The target is an HPr-rel-A system PqqD family peptide chaperone from Lamprocystis.

Target sequence: MKGTTPGGDRYLSPADTRVVATWGAESSVYCRRTGDTHLLSILPAELLAMLPPEPTDLETITTRMARSCAQPVTPEWTARIRSMLDELVRLELVDRLPE

Starting nanobody, numbered sequentially along the chain: QVQLQESGGGLVQAGGSLRLSCATSTHLSSIFAMAWFRQAPGKEREFVAVLRRKKGITDYANSVKNRFTISRDNAKNTVYLQMNSLKPEDTAVYYCAAILRRDPSDGFYPFNNWGQGTQVTVSS

Every structure and binding verdict here comes from computation, not measurement.

## Mutant 1

Problem: Binder R52 forms a salt bridge with target E26, G107 shares a backbone hydrogen bond with target S41, and F108 nestles among target L40, P44, M84, E87, L88 and L91. Would R52E+G107D+F108I be a gain or a loss for predicted binding?

Solution: A large loss. No reliable pose emerges. Reversing a charge, enlarging a glycine and removing an aromatic ring could each contribute.

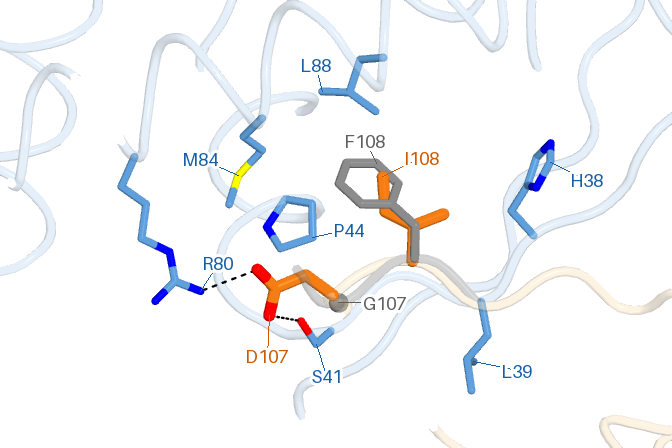
F108I and G107D near target S41, P44, M84 and L88, with old side chains gray, new ones orange and target residues blue. Only one of the repeated predictions is pictured each time, with dashes for its possible hydrogen bonds; the text counts only contacts that most of the models share.

## Mutant 2

Problem: R102, in the binder's CDR3 loop, has no consistent target contact. Does R102S make a better predicted binder?

Solution: No, a worse one. S102 also lacks a partner. Binder D106 gains a salt bridge with target R80 while binder P110 loses touch with target H38, a trade that does not clearly explain the decline.

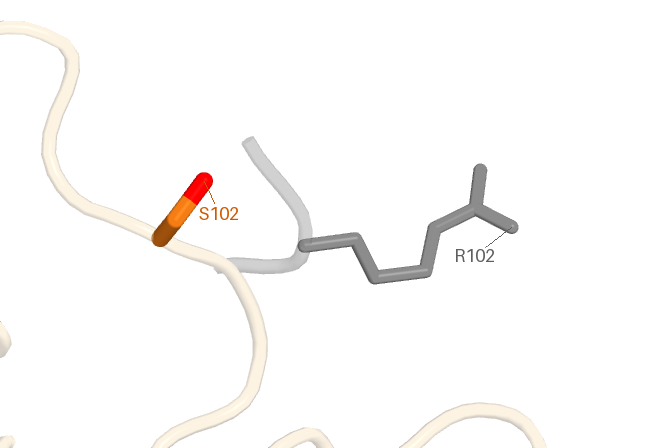
R102S, with the old binder overlaid on the new pose and no target residue close enough to draw.

## Mutant 3

Problem: In CDR3, I99 rests against target L39 and P110 against target H38. What is the predicted consequence of I99L+P110T?

Solution: Greatly reduced binding. The binder cannot be placed with confidence. Both swaps reshape side chains facing one target strand, so either might spoil the fit.

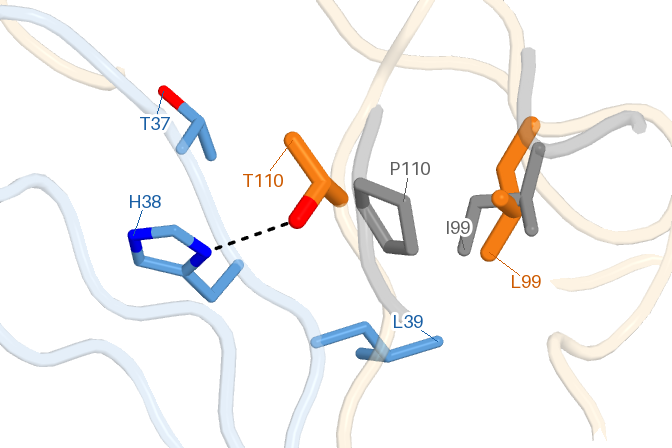
P110T and I99L beside target T37, H38 and L39.

## Mutant 4

Problem: F32, in CDR1, only grazes target L39. Does F32V hurt predicted binding?

Solution: Yes, badly. The pose becomes uncertain. So faint a contact hardly explains this; the ring may instead support the binder's own loops.

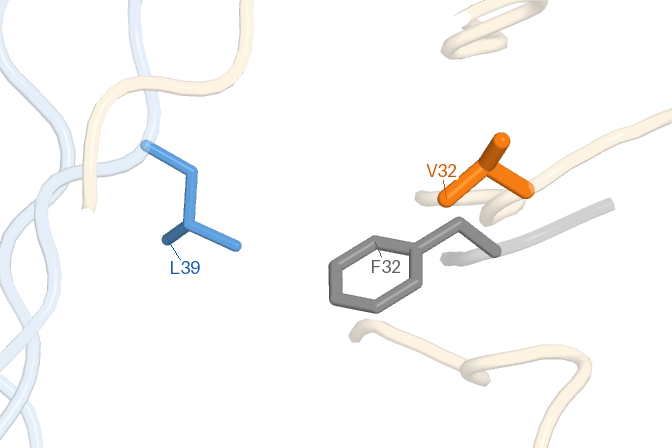
F32V near target L39.

## Mutant 5

Problem: Binder P110 leans on target H38. Would P110T alone be a predicted gain or loss?

Solution: A gain, and this mutant becomes the incumbent. T110 still touches target H38 and adds a hydrogen bond to it, though binder F111 loses its contact with that histidine. Unlike proline, threonine can donate hydrogen bonds, which probably suits this polar neighbour. Suspicion for mutant 3 now falls on I99L.

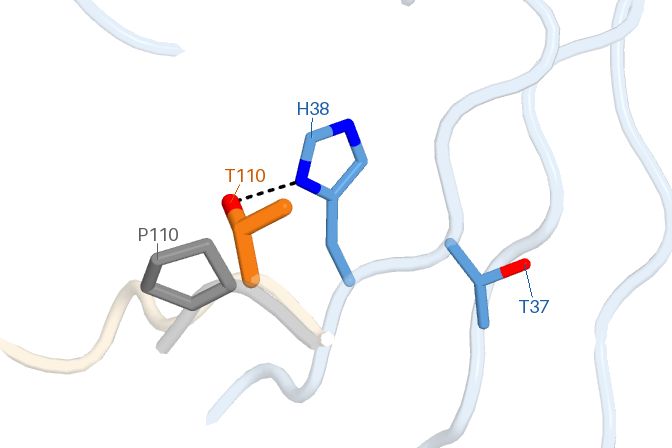
P110T beside target T37 and H38.

## Mutant 6

Problem: Binder F111 lies against target T37, and their backbones share a hydrogen bond. Does F111L make a better predicted binder?

Solution: No, a far worse one. No dependable pose remains. Leucine is hydrophobic too, so the ring's size or flat shape probably matters.

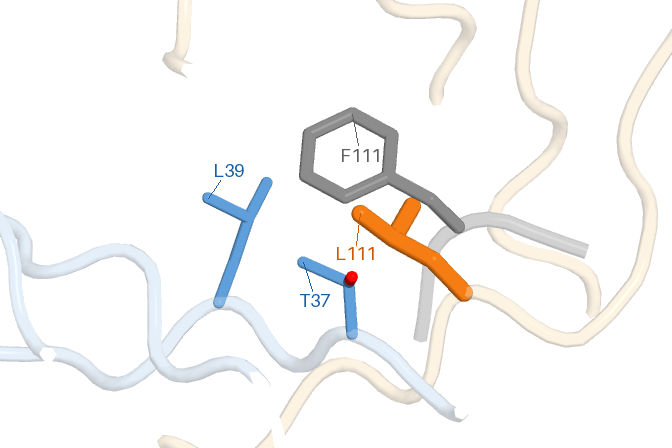
F111L beside target T37 and L39.

## Mutant 7

Problem: In the incumbent, I57 of CDR2 has no lasting target contact, and D106 of CDR3 forms a salt bridge with target R80. What does I57S+D106P do to predicted binding?

Solution: It enhances binding, and both swaps carry forward. The bridge disappears and neither new residue engages the target, so contacts do not explain the gain. Proline might stiffen CDR3 helpfully, but neither swap is tested alone.

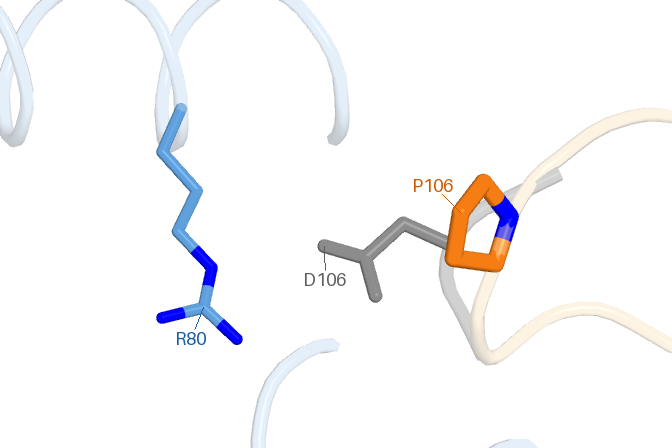
D106P near target R80.

## Mutant 8

Problem: Binder R52 pairs with target E26, and binder F111 holds target T37. Does R52Y+F111Y hurt predicted binding?

Solution: No, it is essentially unchanged, and the incumbent stays. Y52 trades the salt bridge for contact with target L39, Y111 keeps the hold on target T37, and binder F108 loses target L91. Tyrosine seems an adequate ring at 111, and the bridge appears dispensable in this pairing.

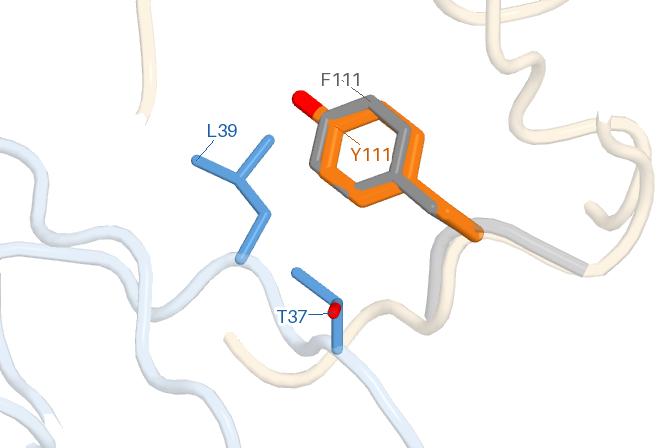
F111Y beside target T37 and L39.

## Mutant 9

Problem: Binder G107 bonds to target S41, backbone to backbone. Would G107D be a gain or a loss for modelled binding?

Solution: A loss. D107 keeps that bond, adds another to target S41, and touches target S41 and P44. The added contacts do not explain the result; perhaps partly burying a charge or losing glycine's flexibility outweighs them.

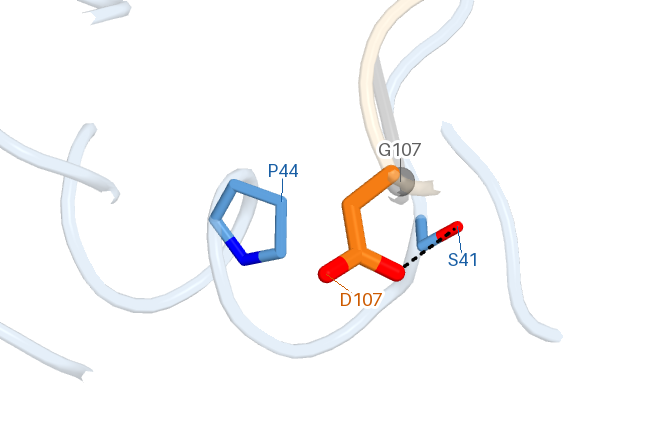
G107D beside target S41 and P44.

## Mutant 10

Problem: Binder F32 now has no regular target contact, while F111 still meets target T37. Does F32S+F111L make a better predicted binder?

Solution: No, a much worse one. The complex has no trustworthy arrangement. Losing either ring is costly in earlier mutants, so both swaps may contribute.

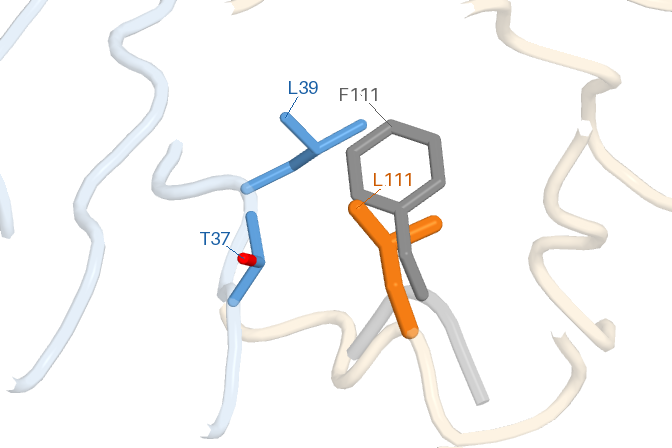
F111L near target T37 and L39.

## Mutant 11

Problem: Binder I99 presses against target L39. What is the expected consequence of I99V?

Solution: Sharply reduced binding. V99 makes no persistent target contact. Valine is one carbon smaller and apparently cannot reach the target's leucine.

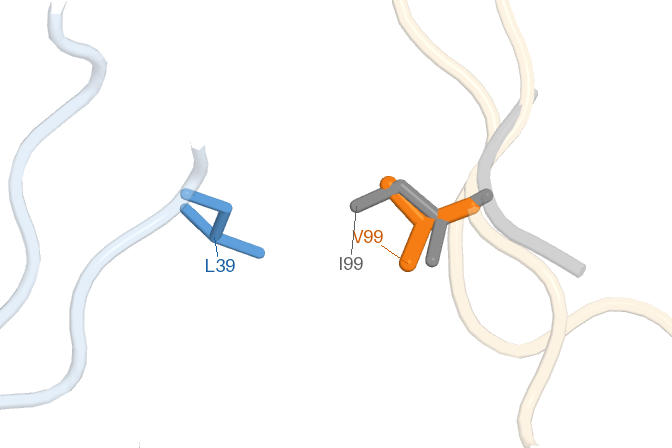
I99V near target L39.

## Mutant 12

Problem: Binder F111 meets target T37 through packing and a backbone bond. Does F111V hurt predicted binding?

Solution: Yes, severely. No convincing pose is found. Small, branched valine presumably cannot fill the ring's space.

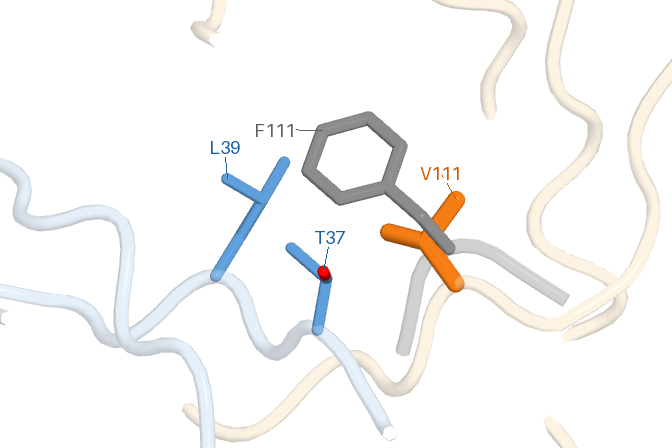
F111V beside target T37 and L39.

## Mutant 13

Problem: Binder T110 hydrogen-bonds to target H38, next to F111 on target T37. Would T110N+F111L be a predicted gain or loss?

Solution: A loss. The pose shifts: N110 only brushes target T37, while L111 keeps the backbone bond and touches target T37 and H38. Among other changes, binder N112 gains a hydrogen bond to target D36, and binder E44 loses its salt bridge with target R32. The new contacts seemingly cannot repay the lost ones.

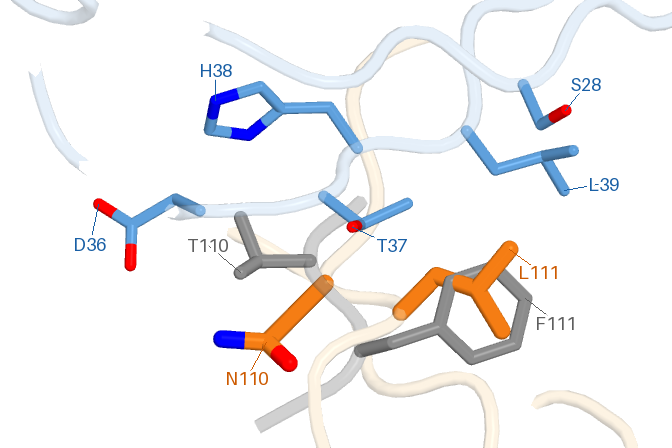
F111L and T110N among target S28, D36, T37, H38 and L39.

## Mutant 14

Problem: Binder R102 still has no stable target partner. Does R102S make the current incumbent a better predicted binder?

Solution: No, it is about the same, and the swap is dropped. S102 has no partner either. The contrast with mutant 2 suggests that a swap's effect depends on the surrounding sequence.

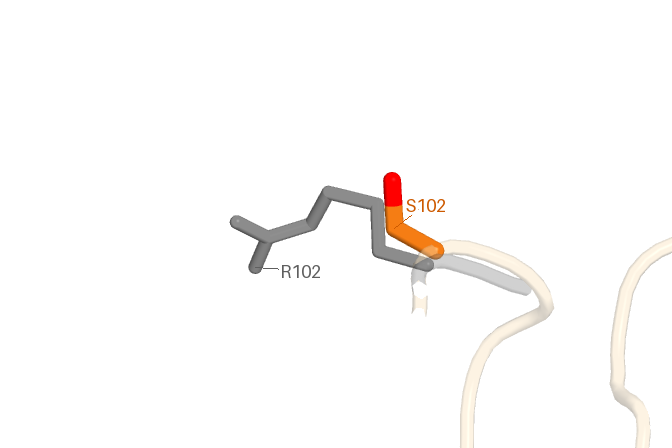
R102S, with no target residue close enough to draw.

## Mutant 15

Problem: Binder R52 pairs with target E26, while binder Y109 lies against target L39 and bonds to its backbone. What is the computed consequence of R52F+Y109I?

Solution: Greatly reduced binding. The binder's placement is unreliable. Mutant 8 tolerates a ring at 52, which points toward Y109I without isolating it.

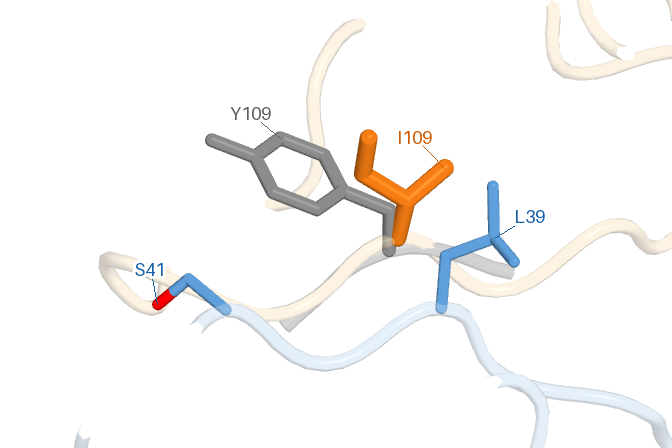
Y109I beside target L39 and S41.

## Mutant 16

Problem: Binder R52, T110 and F111 engage target E26, H38 and T37, respectively. Does R52T+T110R+F111I hurt predicted binding?

Solution: Yes, greatly. No credible pose survives. Losing the ring at 111 fits earlier setbacks, though a bulky arginine at 110 or the missing charge at 52 could also matter.

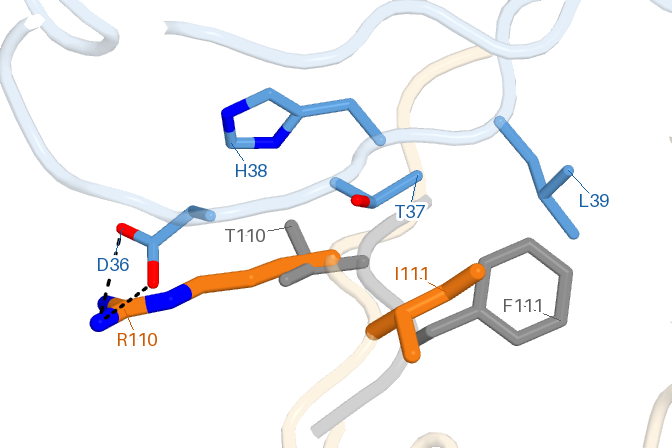
T110R and F111I beside target D36, T37, H38 and L39.

## Mutant 17

Problem: In CDR3, S105 touches and hydrogen-bonds to target E87, while D103 and N112 lack consistent target contacts. Would D103G+S105T+N112S be a predicted gain or loss?

Solution: A gain, and all three swaps join the incumbent. T105 keeps the same hold on target E87, and G103 and S112 remain unengaged, so contacts leave the gain unexplained. A more favorable loop shape is one possibility.

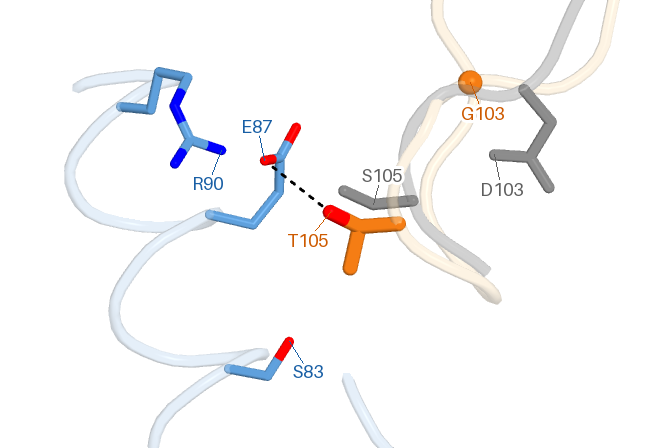
S105T and D103G near target S83, E87 and R90.

## Mutant 18

Problem: Neither R53 in CDR2 nor R102 in CDR3 reliably touches the target. Does R53L+R102S make a better predicted binder?

Solution: No, it is little different, so the incumbent stands. Binder F47 gains contact with target S28, but neither new residue engages the target, which probably explains the indifference.

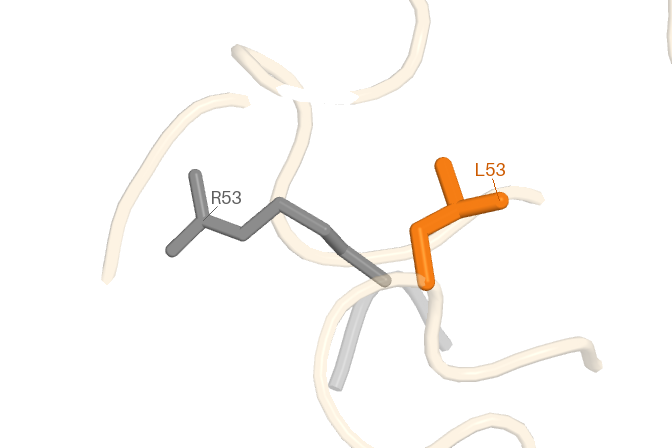
R53L, with no target residue close enough to draw.

## What the target wants

The best design is mutant 17, carrying I57S+D103G+S105T+D106P+T110's parent swap P110T+N112S. It is predicted to bind far better than the starting nanobody, with a confidently modelled interface.

Final sequence: QVQLQESGGGLVQAGGSLRLSCATSTHLSSIFAMAWFRQAPGKEREFVAVLRRKKGSTDYANSVKNRFTISRDNAKNTVYLQMNSLKPEDTAVYYCAAILRRGPTPGFYTFSNWGQGTQVTVSS

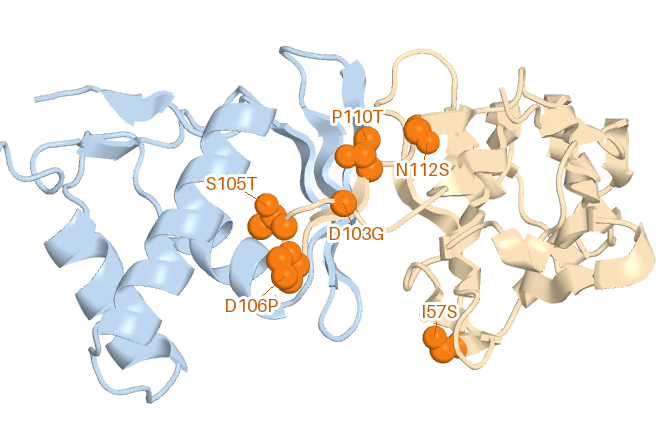
The final complex, with the target pale blue, the binder pale orange and side chains that differ from the start as orange spheres.

The predictions favor a CDR3 that runs along target T37 to S41, held by backbone hydrogen bonds from binder G107, Y109 and F111. They favor glycine at 107, threonine at 110 to bond with target H38, an aromatic ring at 111, and isoleucine at 99 to reach target L39. Binder F108 fills a largely hydrophobic patch around target M84 and L88; it and Y109 look worth keeping, though neither is swapped alone.

Around this core, binder F37 and W114 meet target T37, binder F47 and D59 meet target W23, and binder T105 bonds to target E87. Binder E44 and R52 form salt bridges with target R32 and E26, although tyrosine at 52 is tolerated alongside F111Y.

The predictions disfavor aliphatic side chains at 111, valine at 99, aspartate at 107 and small replacements for binder F32, even though that ring scarcely reaches the target.